# A helical minibinder against a DUF6306 protein

The starting design is a helical minibinder of 63 residues that has no reliably modelled position on its target, a DUF6306 domain-containing protein from Pseudomonadales. Every structure and binding outcome here is a prediction, with no experimental measurement behind it.

Target sequence: MTTPQSPLNTPEGQAQLLQDLLSAERAGAKVAGESLQQPCTPEQRQLLEQVRQGEIESCKLLLNCLQHLGLEPNKDTGAFYGKAMAIESLDERLPFIDRGQQWVIRKLREYLPGCQDPLLRSELQRMLLIHEENSAASHA

Starting binder: MSIVAEAIRLLLEKERGESSPIADQYFYLKFAALDREERRRLRAFLSRNPRARRIAERILREQ

This is the structural model for those sequences.
């Protein structure tokens, strides 16, 4: 059986996915950093530091992908930042942050099976592992 | 290596002519994600390092 090429596997869909992920990861890193300025339990601090590092590393991986494709990275942060920081309580904000991580996991799992570019596959598989580990840590 | 140490390293690499526009965005990401203590440490470094401070200010202005 032959299926149409997924929108994510076209050059336009691939570019849009990487740019959407970059803006989301940028927002996530900023949210985690600003969250660390509030009183945190030791467990919350450890989780936020781990998430922040993972979001920053994911941005690096995405920037490598965009450079490889000859694409200019956007400078957007997107709506996630404002929504996350509007949640005053860390007890409620952390699950919201994790829902963002799970969104990234779903997007990467949807994209990767059809990805044939070795550099994109390597970087995005690394990014997926980071998010899987951080989301697991959110539920520990 | 701490996020502050990594941010400083990116500035020093740029000072030596060893960085790219992607590295500028990476510095900005780390800077935006610093907590209060980390930000204080970066400011202390920049006060002692005028060339790095000018580079950091340029990157932040352009983002």

Each trial makes one substitution in the incumbent, the best binder so far, and is compared with it.

## The second helix and the N-terminal end

Q: Binder Q25 lies in the second helix, with no contacts that can be assigned while the placement is uncertain. What does Q25D do?

A: It is predicted to strengthen binding, and the variant becomes the incumbent. The binder now has a defined position, with D25 against target L63 and forming a salt bridge with target K75. A carboxylate beside that lysine plausibly helps settle the helix.

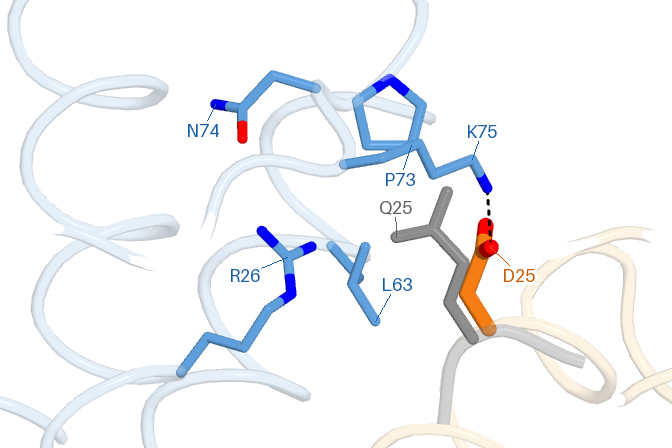
Q25D near target R26, L63 and K75, with the old side chain gray, the new one orange and target residues blue, as in all the close-ups. These views use one predicted model apiece and draw its polar contacts as dashes; the text follows the consensus of the predictions, so the two can differ.

Q: Further along the helix, binder A33 nestles against target A29, R52 and I56, and its backbone hydrogen-bonds to R52. How does A33S compare?

A: It underperforms in silico, so alanine stays. The binder's placement becomes uncertain again. Serine adds a hydroxyl to a close, largely nonpolar contact and favors helices less than alanine does, and either change could be responsible.

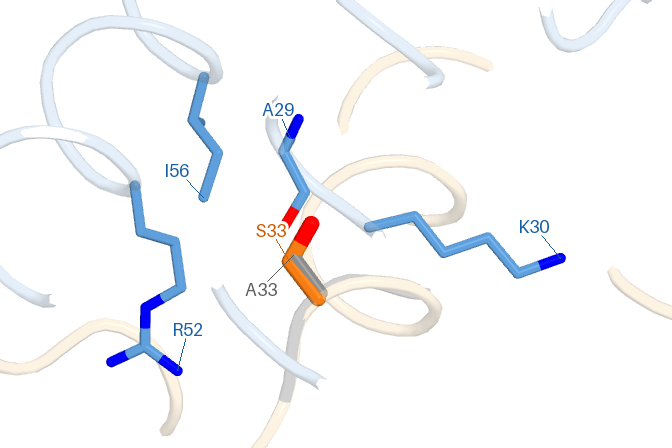
A33S with target A29, K30, R52 and I56.

Q: Binder L29, one turn before A33, rests against target C59. What follows from L29N?

A: Predicted binding is weaker, and the substitution is dropped. The model cannot place this variant with confidence. Asparagine is about the size of leucine but polar, so it probably makes a poor partner for the hydrophobic cysteine.

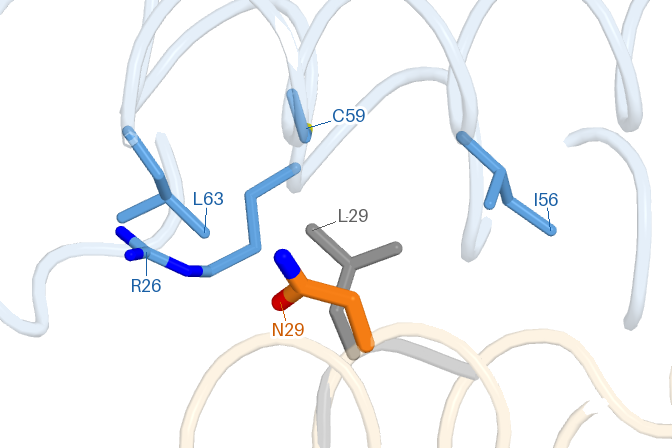
L29N laid onto the earlier design's pose, near target R26, I56, C59 and L63.

Q: L29D puts a negative charge where that same leucine meets target C59. How does it fare?

A: It is expected to reduce affinity greatly, and L29 remains. No dependable binding position emerges. Burying a carboxylate generally costs more than burying a neutral amide, which may explain why aspartate does worse than asparagine.

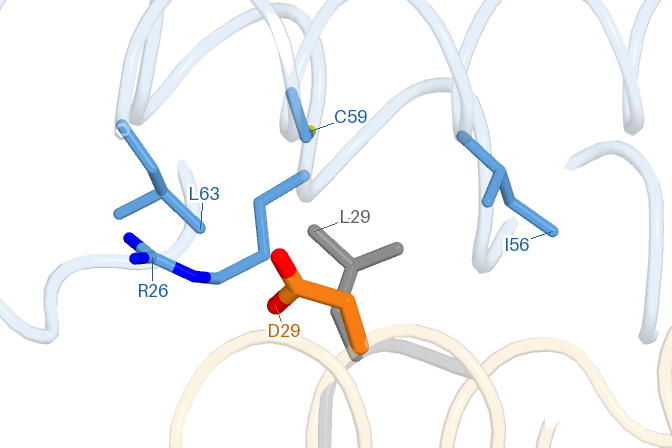
L29D laid onto the earlier design's pose, with target R26, I56, C59 and L63.

Q: What happens when L29P replaces the leucine facing target C59 with a nonpolar ring?

A: The variant underperforms badly in silico and is set aside. Its placement is unresolved. Proline lacks leucine's reach and has no backbone NH for helical hydrogen bonding, so it likely distorts the helix as well as giving up the contact.

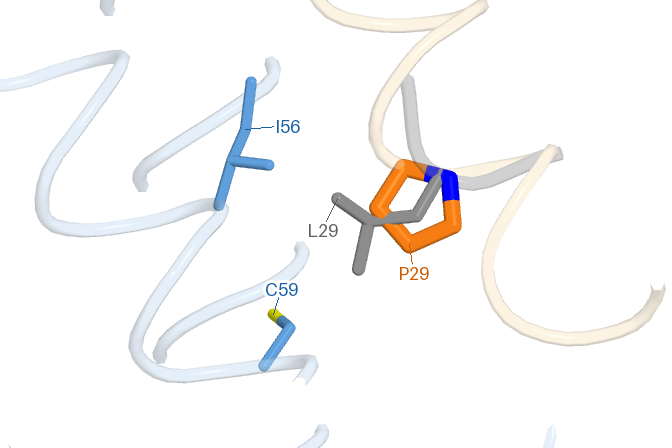
L29P laid onto the earlier design's pose, beside target I56 and C59.

Q: A33G removes the methyl group that the binder holds against target A29, R52 and I56. What is the effect?

A: Predicted binding is much weaker, so A33 is retained. The binder loses its defined position. Glycine could still offer a backbone hydrogen bond, which suggests that the methyl itself matters, by filling space, stabilizing the helix or both.

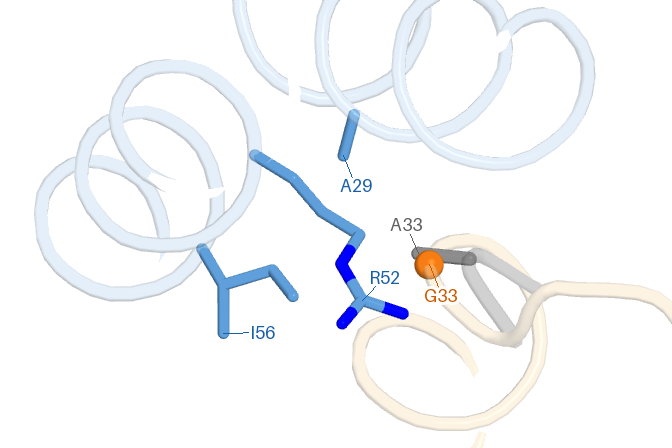
A33G with target A29, R52 and I56.

Q: In the binder's first helix, I3 lies against target R52 and I56. What does I3S do?

A: It is predicted to weaken binding sharply and is discarded. No trustworthy arrangement of the complex results. Isoleucine probably covers target I56 and the aliphatic part of R52 in a way that a short, polar serine cannot.

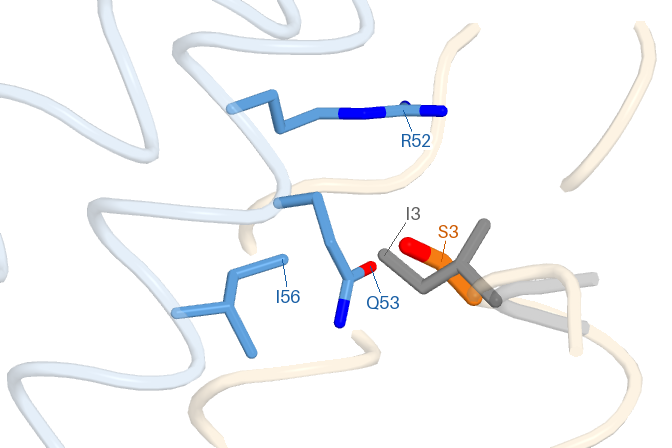
I3S laid onto the earlier design's pose, near target R52, Q53 and I56.

Q: L29Q exchanges the binder leucine at target C59 for a longer, uncharged amide. How does it compare?

A: A large reduction in affinity is expected, and the incumbent stands. Again the placement is uncertain. Taken together, the substitutions at binder position 29 suggest a need for a sizeable hydrophobic side chain that also suits a helix.

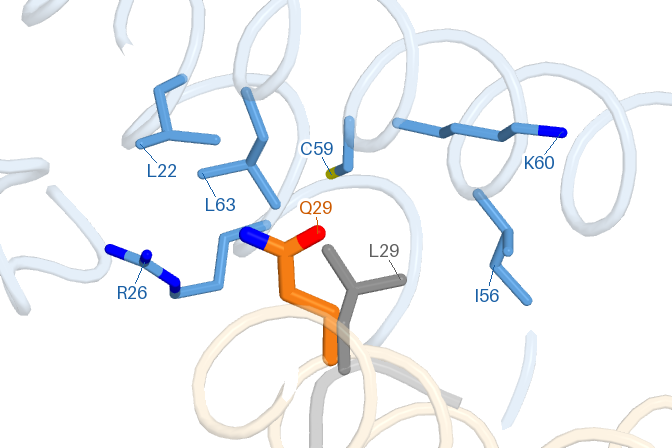
L29Q among target L22, R26, I56, C59, K60 and L63.

## The C-terminal end and the second helix

Q: Binder Q63, the C-terminal residue, only grazes target K75. What comes of Q63F?

A: The variant outperforms in silico and takes over as incumbent. F63 lies against target K75, whose long aliphatic stem and positive tip can both suit an aromatic ring. Elsewhere, binder D25 gains a salt bridge with target R26, and binder Y28 comes to rest on that arginine. Binder Y26 trades target I56 for L63, while binder P21 leaves target Q67. The benefit may therefore come partly from this wider adjustment.

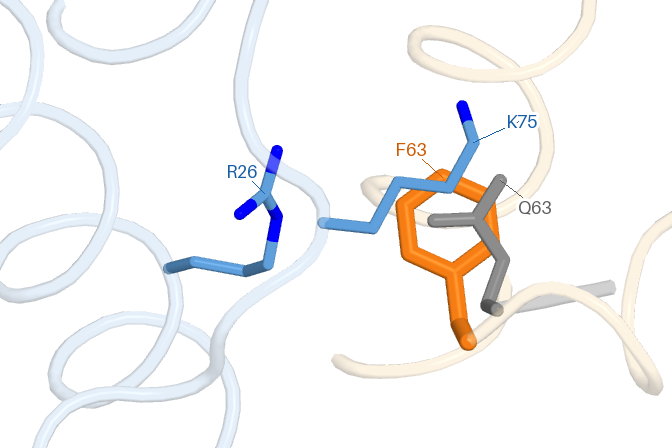
Q63F with target R26 and K75, the old binder laid onto the new pose.

Q: A33L puts a larger hydrophobic group where the binder's alanine meets target A29, R52 and I56. What is the result?

A: It is predicted to weaken binding substantially, and alanine is kept. The variant cannot be placed reliably, perhaps because leucine is too bulky for such a close approach. Alongside the serine and glycine trials, this points to a space suited to one methyl group.

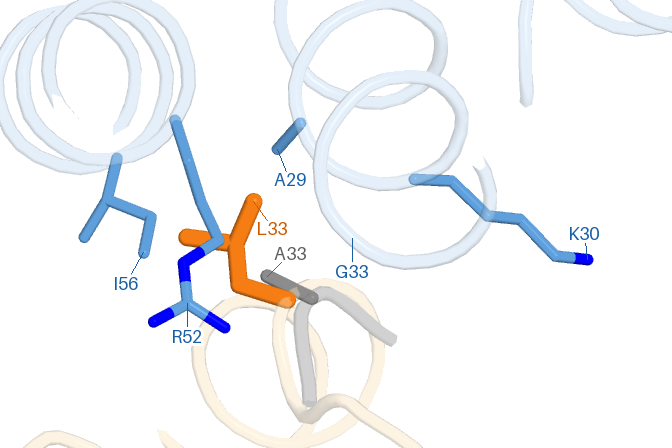
A33L laid onto the earlier design's pose, with target A29, K30, G33, R52 and I56.

Q: Binder Y28, in the second helix, leans on target R26. How does Y28E fare?

A: It is expected to enhance affinity and is carried forward. E28 makes only slight contact with target R26, and binder D25 loses its salt bridge to that residue. Binder L29 shifts from target I56 to R26, while binder P21 and Y26 regain target Q67 and I56, respectively. Binder K30 also no longer sits close to the like-charged target K60. E28's own contact does not explain the gain, though better seating and extra negative charge near a basic surface might.

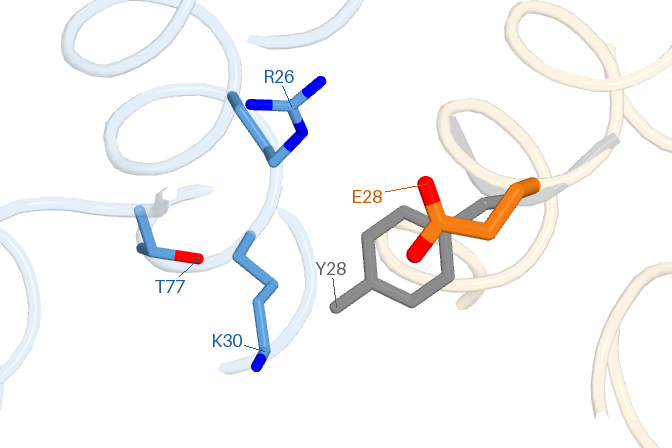
Y28E with target R26, K30 and T77.

Q: Near the start of the second helix, binder I22 contacts target L63. What does I22F do?

A: Predicted binding is far weaker, so isoleucine stays. The complex has no well-defined arrangement. Both residues are hydrophobic, so the likelier problem is the size and flat shape of the ring.

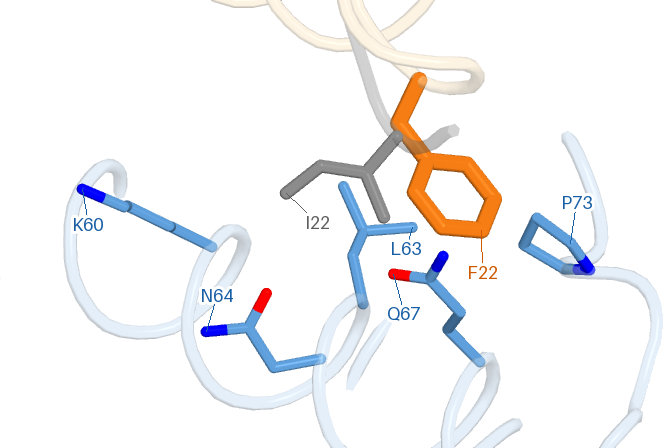
I22F with target K60, L63, N64, Q67 and P73.

## The loop after the second helix and its flanking helices

Q: Binder D35, in the loop between the second and third helices, brushes target G33, L36, Q37 and R52. What follows from D35T?

A: It is predicted to strengthen binding markedly, giving a new incumbent. T35 fits against target L36 and Q37. Binder K30 gains contact with target I56, and binder R36 now hydrogen-bonds to target Q37 through its backbone, replacing its earlier bond. Threonine has a methyl group and no charge, which probably lets the loop sit closer to the target leucine than aspartate allows.

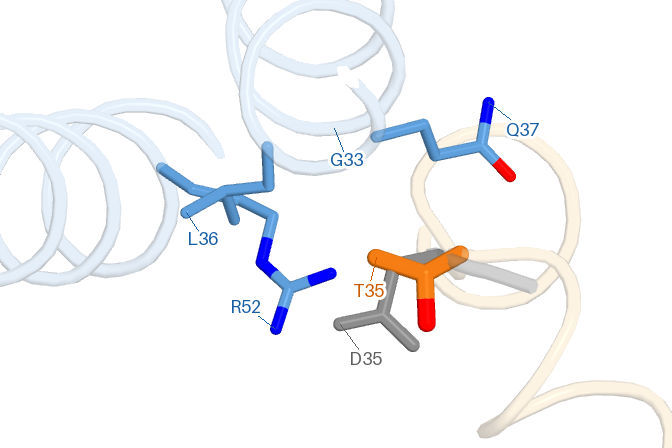
D35T with target G33, L36, Q37 and R52.

Q: In this incumbent, binder I22 touches target Q67 as well as L63. How does I22F behave in this setting?

A: It underperforms by a wide margin in silico and is not adopted. F22 keeps both contacts and reaches target P73, and binder L29 picks up target I56. However, binder D25 and L29 both lose target L63, and binder A33 loses target I56. The ring seems to make its extra contact at the cost of unseating the helix.

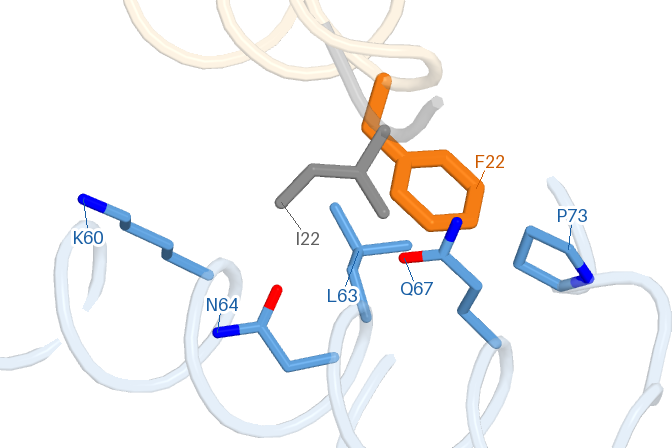
I22F on the T35 binder, with target K60, L63, N64, Q67 and P73.

Q: Binder R36, in the third helix, rests against target Q37 and hydrogen-bonds to it through the backbone. What is the effect of R36A?

A: Predicted binding is essentially unchanged, so the incumbent keeps R36. A36 preserves the backbone bond but not the packing. Binder D25 and E28 gain salt bridges with target K75, while binder E62 loses its backbone hydrogen bond to that lysine and F63 loses contact with it. Binder A32 also parts from target K30. Either the arginine side chain contributes little or these changes offset its loss.

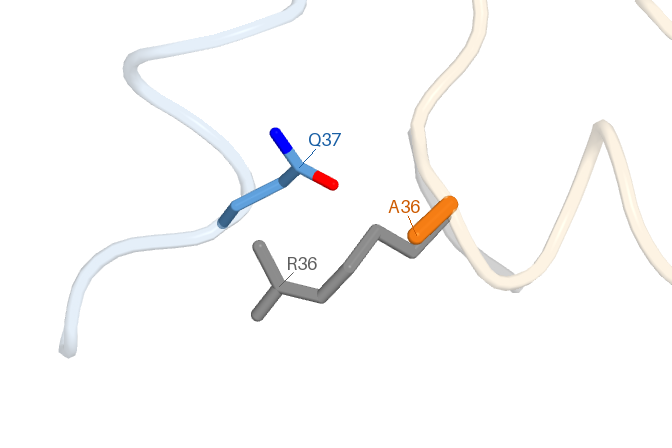
R36A beside target Q37.

Q: Binder K30, in the second helix, lies against target I56. How does K30L compare?

A: The two designs perform about equally in silico, and K30 stays. L30 maintains the contact with target I56, while binder E62 loses its backbone hydrogen bond to target K75. Lysine's aliphatic stem apparently supplies the nonpolar surface needed here about as well as leucine does.

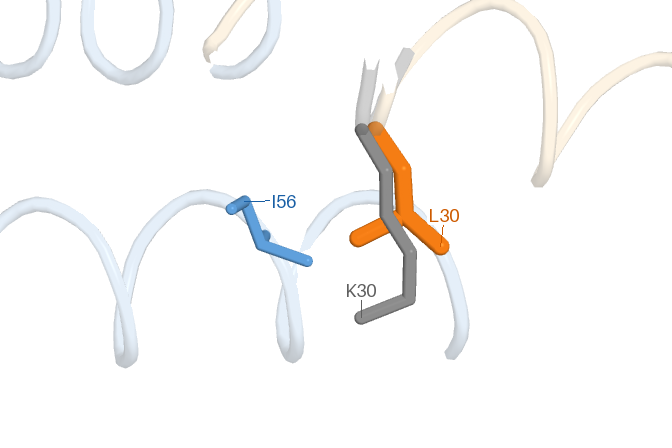
K30L beside target I56.

Q: One turn earlier, binder Y26 spans target I56 and K60. What does Y26W do?

A: It is expected to reduce affinity, so tyrosine is retained. W26 touches the same target residues, and the contacts do not account for the difference. The larger indole may simply fit less well.

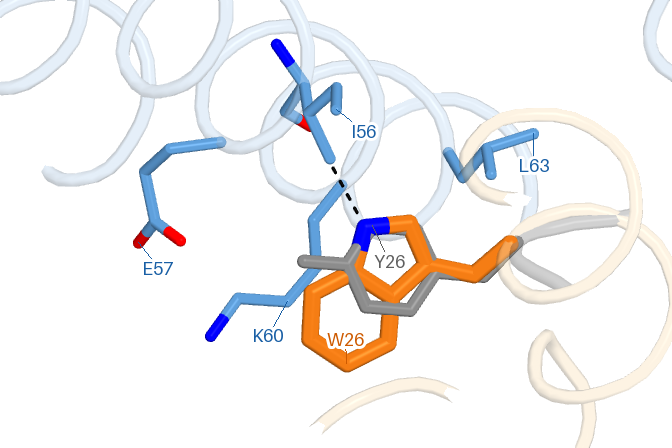
Y26W with target I56, E57, K60 and L63.

Q: I22Y introduces a ring with a hydroxyl where the binder's isoleucine meets target L63 and Q67. What happens?

A: Predicted binding is much weaker, and I22 remains. Y22 keeps both contacts, but binder P21 loses target Q67, and binder D25 and L29 lose target L63. As with phenylalanine, aromatic bulk appears to push neighboring residues away from the target.

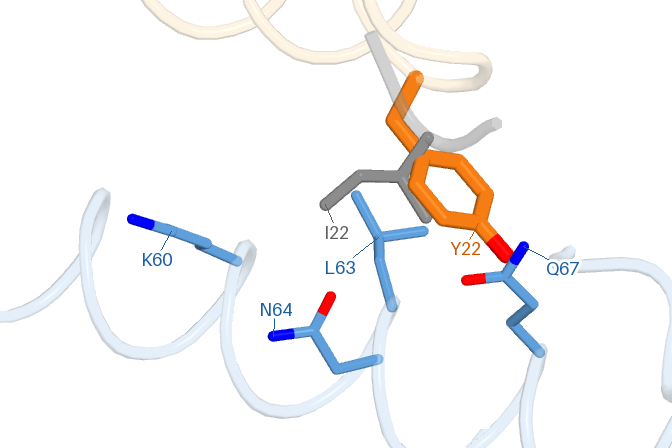
I22Y with target K60, L63, N64 and Q67.

## The whole interface

The best design overall combines Q25D, Y28E, D35T and Q63F. It far outperforms the starting design in silico, and its interface is modelled with confidence.

Final binder: MSIVAEAIRLLLEKERGESSPIADDYFELKFAALTREERRRLRAFLSRNPRARRIAERILREF

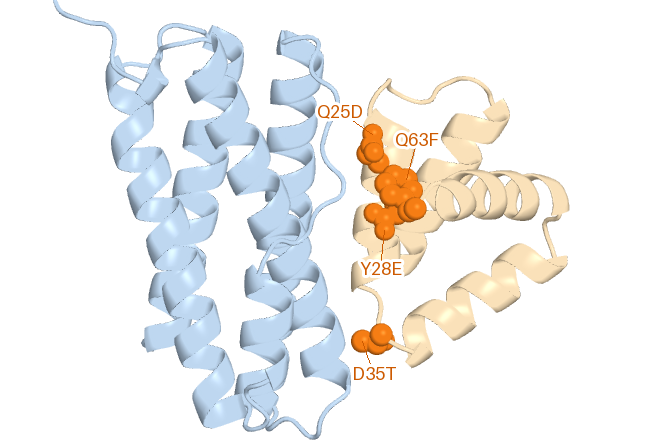
The final complex, with the target pale blue, the binder pale orange and the side chains that differ from the start as orange spheres.

The predictions favor a binder whose second helix lies closely along target I56, C59 and L63. Binder position 29 needs a hydrophobic side chain such as leucine, which here meets target R26, C59 and L63. Position 33 needs alanine's small methyl against target A29, R52 and I56, with I3 from the first helix also covering R52 and I56. Isoleucine at position 22 and tyrosine at 26 are preferred over the bulkier rings tried, while position 30 accepts lysine or leucine.

Around this core, the predictions favor neutral threonine at binder position 35 against target L36 and Q37, and phenylalanine at position 63 against target K75. Acidic residues suit binder positions 25 and 28, although neither forms a salt bridge in the final model; that role falls to the untested binder E38, paired with target R52. Binder position 36 keeps its backbone hydrogen bond to target Q37 with either arginine or alanine.

The predictions argue against polar residues or proline at binder position 29, serine at 3, aromatic rings at 22, tryptophan at 26, and shrinking, enlarging or adding polarity to the alanine at 33.